Interviewer: The target is a nucleotidyltransferase, or possibly one domain of it: MKEDSVYLNHILDSIKNVFSDTKNFTLEKFLGNRQVKDAVTRNVEIIGEAVKRLSKETQQDYSDVPWQKIARTRDMLIHHYFDVDDQQLWKIVEDDLPKLKVSIEKILNKNI

The starting binder is a nanobody: EVQLVESGGGLVQAGGSLRLSCVASGIVGRLVNMAWYRQPPGNERDWVATIVGDDLDYADSVKGRFTVSRDNAKNTLYLQMNSLEPEDTATYYCWDNYREIWGQGTLVTVSS

Where do they meet?

Designer: Mainly along the target's helical stretch from E94 to K106, with further contacts at F19, T22, the loop residue N24 and the terminal I112. Numbering is sequential along each chain, not by an antibody scheme. Every structure and binding effect here is computed, so however plausible, none is a measurement.

Interviewer: The first round changes the binder at two places, V32P and L56I. What happens?

Designer: The pair is expected to reduce affinity. V32 in CDR1 rests against the target's P98, while L56 in CDR2 has no stable contact. The variant cannot be placed reliably, perhaps because proline constrains CDR1. The starting design remains the incumbent, our best so far.

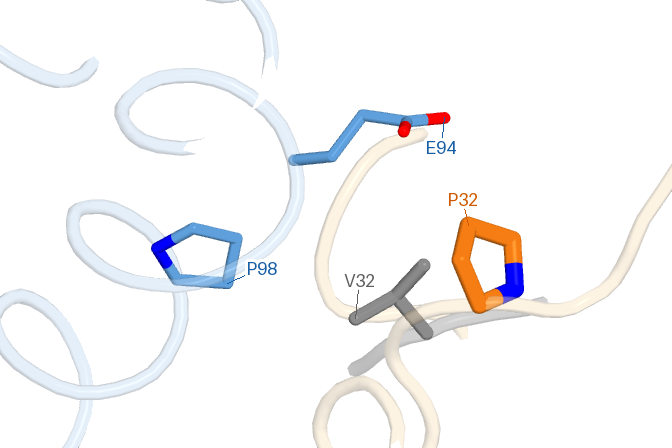
V32P near the target's E94 and P98, with the old side chain gray, the new one orange and target residues blue. Each close-up shows one of several predicted models, with close polar atoms joined by dashes; a bond that most other predictions lack is treated as absent in the text.

Interviewer: What about R30Y with D57A?

Designer: A predicted loss, so neither is kept. R30 in CDR1 forms a salt bridge with the target's E94, and D57 in CDR2 forms one with its K106. Both charges disappear, which may explain the uncertain pose.

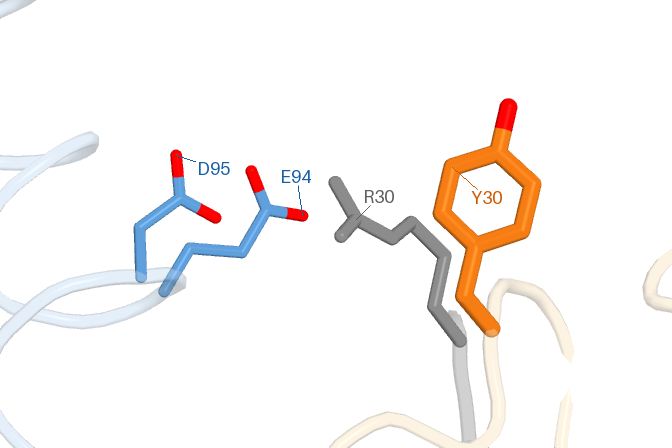
R30Y, overlaid on the earlier pose, near the target's E94 and D95.

Interviewer: And V32I with G53P?

Designer: This is expected to enhance affinity, and it becomes the incumbent. The longer I32 touches the target's E94 as well as P98. In CDR2, P53 meets the target's D95, where glycine had no lasting contact. The binder's Y98 also reaches the target's K23, though framework Y37 loses I112. Both substitutions plausibly fill space along the helix, but this round cannot divide the credit.

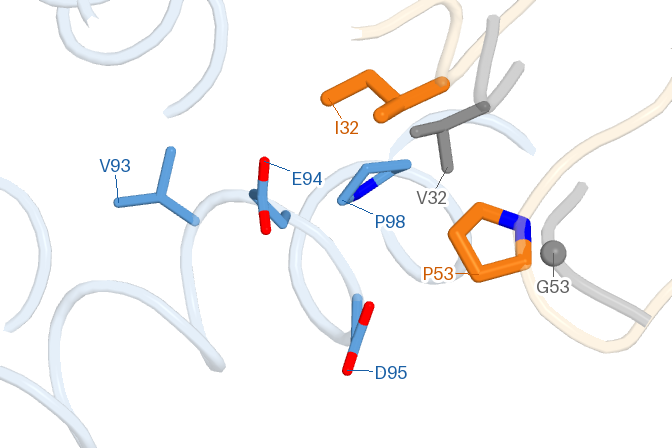
V32I and G53P with the target's V93, E94, D95 and P98.

Interviewer: How does R99Y fare in CDR3?

Designer: It brings a large predicted loss and is dropped. The binder's R99 only grazes the target's K23, yet tyrosine leaves the complex poorly defined. The contacts don't explain it.

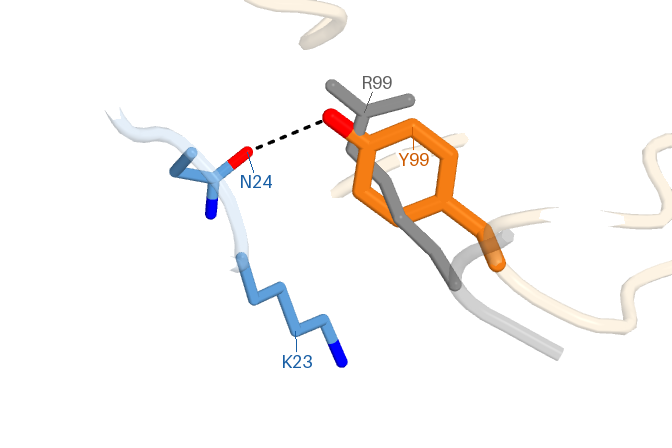
R99Y near the target's K23 and N24.

Interviewer: Next come R30K and D57R.

Designer: Together they give a predicted gain and are carried forward. K30 preserves the salt bridge to the target's E94. R57 gives up the bridge to K106 and lies against V102, while the binder's framework W47 picks up the target's I112. Arginine's long hydrocarbon stem may suit that valine, though its effect isn't isolated.

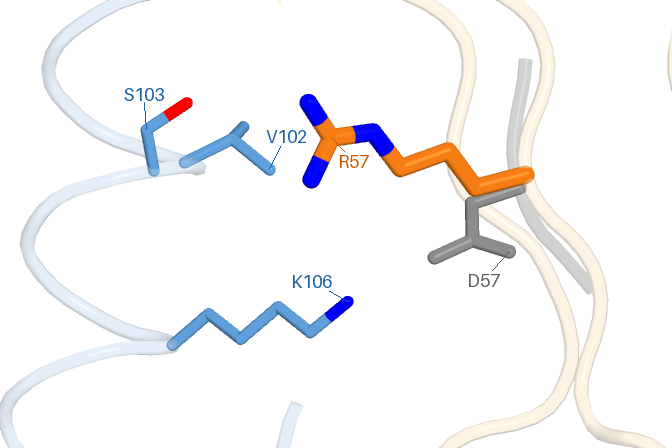
D57R with the target's V102, S103 and K106.

Interviewer: What follows from N33Y with Y98R?

Designer: Affinity is expected to fall sharply, so the incumbent stays. In CDR1, Y33 extends asparagine's contact with the target's P98 to K99 and V102. In CDR3, R98 still touches the target's F19 but loses tyrosine's hydrogen bonds to T22 and K23. The binder shifts, its V52 and P53 lose helix contacts, and its E100 comes near the like-charged E105 of the target. Either substitution could be responsible.

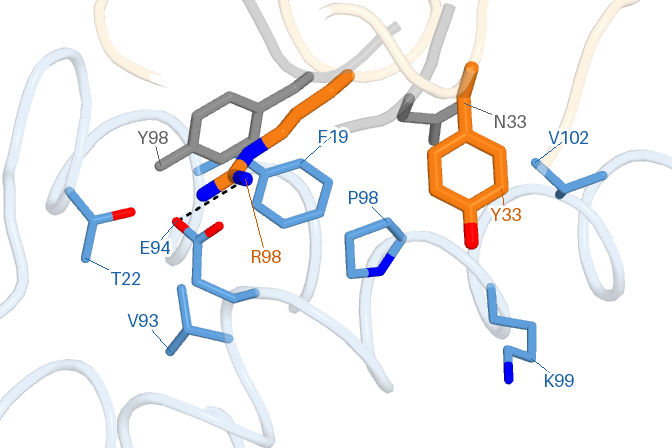
Y98R and N33Y with target residues including F19, T22, P98, K99 and V102.

Interviewer: And N97Q alone?

Designer: The predicted loss is large, and asparagine stays. N97 in CDR3 hydrogen-bonds to the target's K101 and E105. Glutamine offers the same amide one carbon farther out, but no dependable pose emerges, suggesting that reach matters here.

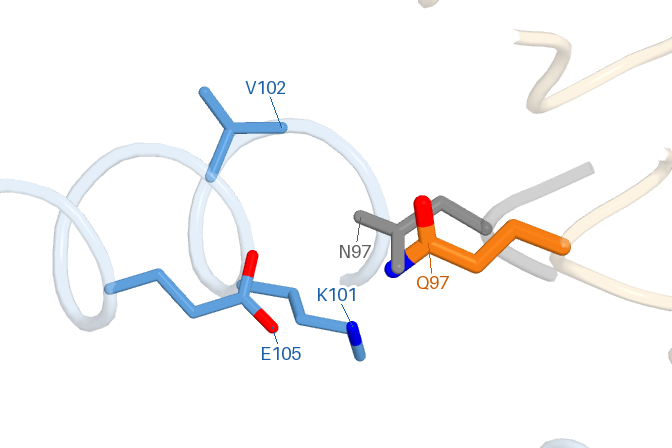
N97Q near the target's K101, V102 and E105.

Interviewer: What do V52L and P53V do in CDR2?

Designer: They are expected to reduce affinity greatly and are discarded. V52 sits against the target's P98 and K99, and P53 against D95 and P98. The variant's placement is unclear. Leucine may crowd the helix, or the loop may need proline's rigidity.

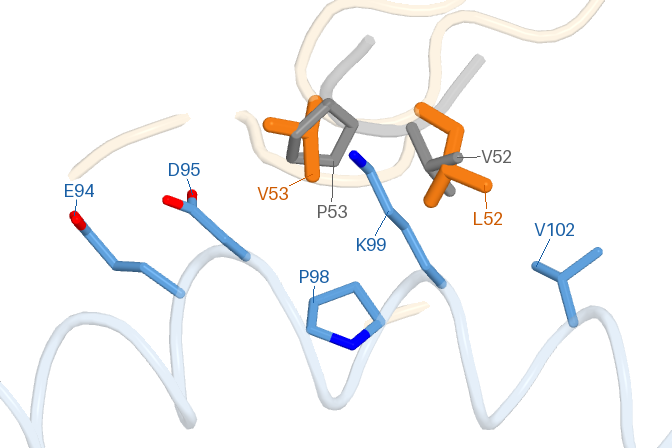
V52L and P53V with the target's E94, D95, P98, K99 and V102.

Interviewer: Now N33Y by itself?

Designer: A large predicted gain makes this the incumbent. Where asparagine touched only the target's P98, the ring lies along P98, K101, V102 and E105, and hydrogen-bonds to E105. The binder's V52 gains the target's V102, and its D54 forms a salt bridge with K99, although N97 loses its bond to E105 and some contact with K101. Tyrosine seems to suit a surface that is both greasy and charged. This also points to Y98R as the problem in the earlier pair.

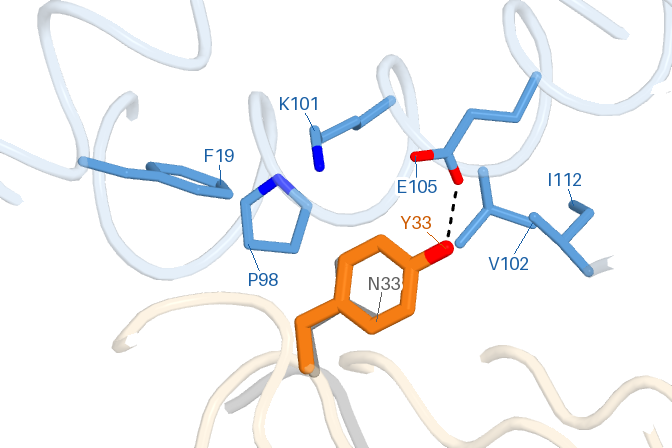
N33Y with target residues including P98, K101, V102 and E105.

Interviewer: How about V52R?

Designer: That is expected to reduce affinity steeply, so valine remains. V52 now nestles against the target's P98, K99 and V102. Arginine would bring bulk and positive charge beside that lysine, a possible reason the model finds no convincing arrangement.

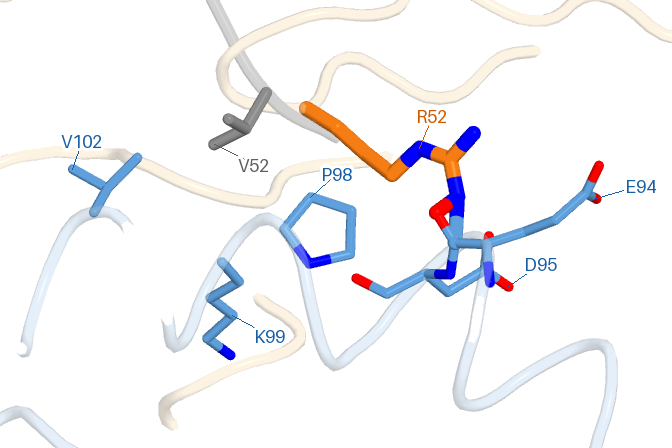
V52R near target residues including P98, K99 and V102.

Interviewer: And Y33L with R99L?

Designer: The result is a large predicted loss, and the incumbent holds. Leucine cannot make Y33's hydrogen bond to the target's E105 and would probably cover less helix. But the binder's R99, which proved sensitive before, changes too, so the unresolved pose can't be pinned on either.

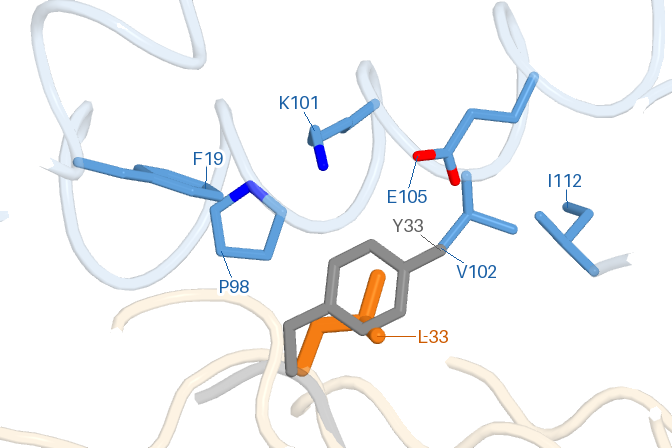
Y33L, overlaid on the earlier pose, near target residues including P98, K101, V102 and E105.

Interviewer: What if I32V restores the original valine?

Designer: Affinity is expected to drop markedly, so isoleucine stays. Valine still touches the target's E94 and P98, but the binder's framework Y37, R45 and W47 lose contacts they have by now with the target's N111. The local contacts don't account for this, though the extra carbon may help seat the whole binder.

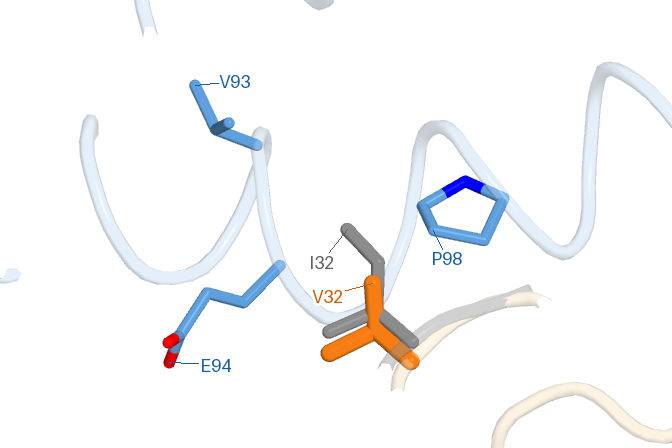
I32V with the target's V93, E94 and P98.

Interviewer: What of V52T with D54E?

Designer: They give a large predicted loss and are set aside. Threonine puts a hydroxyl where the binder's V52 meets the target's P98 and V102, and glutamate lengthens the acid paired with K99. Either could upset a close fit, but the pose is too uncertain to say.

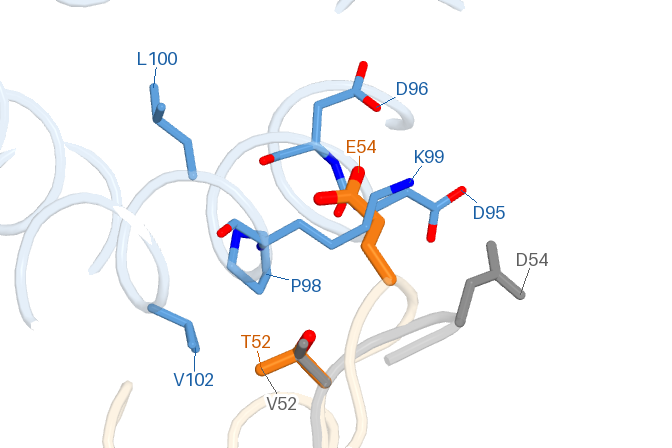
V52T and D54E, overlaid on the earlier pose, near target residues including P98, K99 and V102.

Interviewer: And Y98V?

Designer: It is expected to reduce affinity substantially and is not kept. The binder's Y98 lies against the target's F19, T22 and K23, hydrogen-bonding to the T22 side chain and the backbone of both T22 and K23. Valine has neither the reach nor the hydroxyl, which probably explains why no clear binding mode appears.

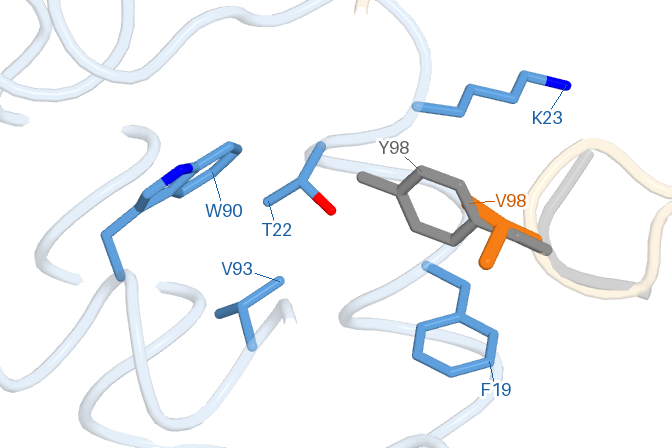
Y98V, overlaid on the earlier pose, near target residues including F19, T22 and K23.

Interviewer: How do N97S and Y98P compare with the incumbent?

Designer: They show a large predicted loss, so it stands. Serine may be too short for N97's hydrogen bond to the target's K101, while proline removes the ring and restricts the CDR3 backbone. The new contacts can't be established.

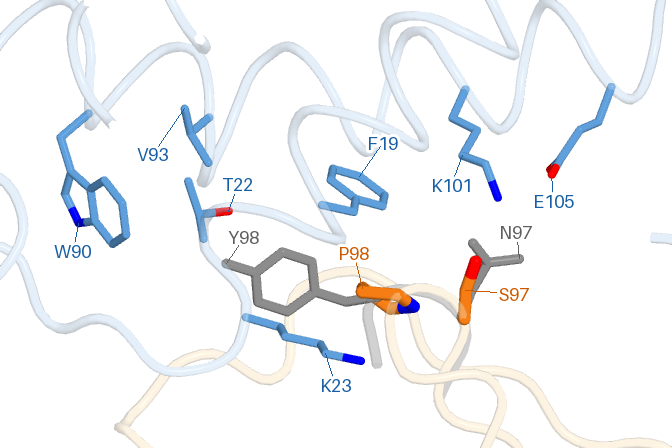
Y98P and N97S, overlaid on the earlier pose, near target residues including F19, T22, K23 and K101.

Interviewer: Then D54Y with N97E?

Designer: Much lower affinity is expected, and both are rejected. Tyrosine removes the charge that pairs with the target's K99. Glutamate might pair with K101, but it is as long as glutamine and would sit near the acidic E105. These remain inferences, as the modelled placement is unreliable.

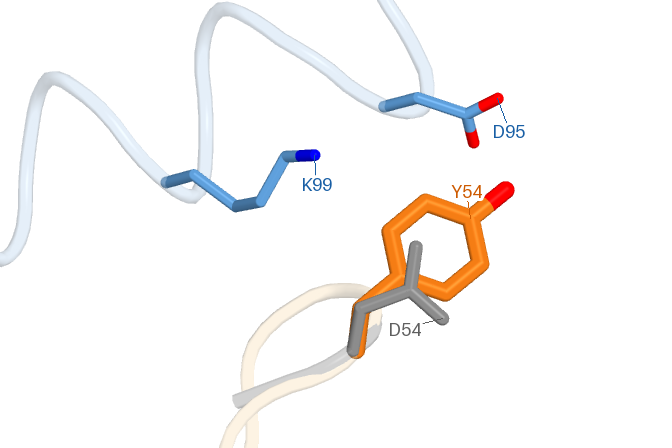
D54Y, overlaid on the earlier pose, near the target's D95 and K99.

Interviewer: And I32F with R57G?

Designer: The predicted loss is large, leaving the incumbent unchanged. F32 still meets the target's E94 and P98, but G57 gives up V102. The binder's Y33 gains the target's F19 while losing E105, and Y37 loses its hydrogen bond to N111. The bulkier ring may displace its neighbor, though the missing arginine could matter too.

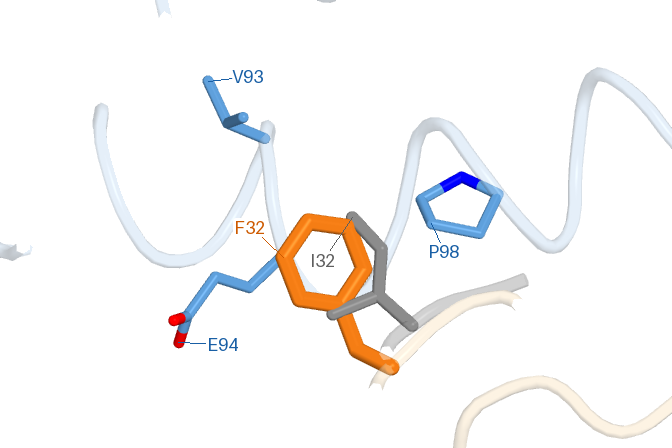
I32F with the target's V93, E94 and P98.

Interviewer: Which design comes out best overall?

Designer: The one carrying R30K, V32I, N33Y, G53P and D57R, with a confidently modelled interface and a large predicted gain over the start: EVQLVESGGGLVQAGGSLRLSCVASGIVGKLIYMAWYRQPPGNERDWVATIVPDDLRYADSVKGRFTVSRDNAKNTLYLQMNSLEPEDTATYYCWDNYREIWGQGTLVTVSS

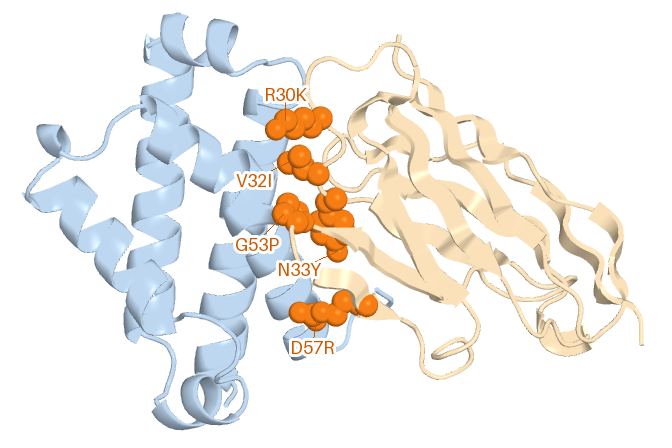
The final complex, with the target pale blue, the binder pale orange and side chains that differ from the start as orange spheres.

Interviewer: So what does this target want from a binder?

Designer: The predictions favor close cover of the helix around its P98 and V102. On the binder, that means tyrosine at 33, bonding to E105, isoleucine at 32 and a compact nonpolar valine at 52. They also favor tyrosine at 98 against the target's F19, T22 and K23, and a short amide at 97 for K101. Proline at 53, arginine at 57, a positive charge at 30 for E94 and aspartate at 54 for K99 accompany the best design, though none is tested alone.

Avoid shrinking position 32, lengthening 97, putting a large charged residue at 52 or removing either tyrosine. Keep the binder's R99 despite its slight contact, and watch the framework contacts with the target's N111 and I112. Even a one-carbon change can bring a large predicted loss here.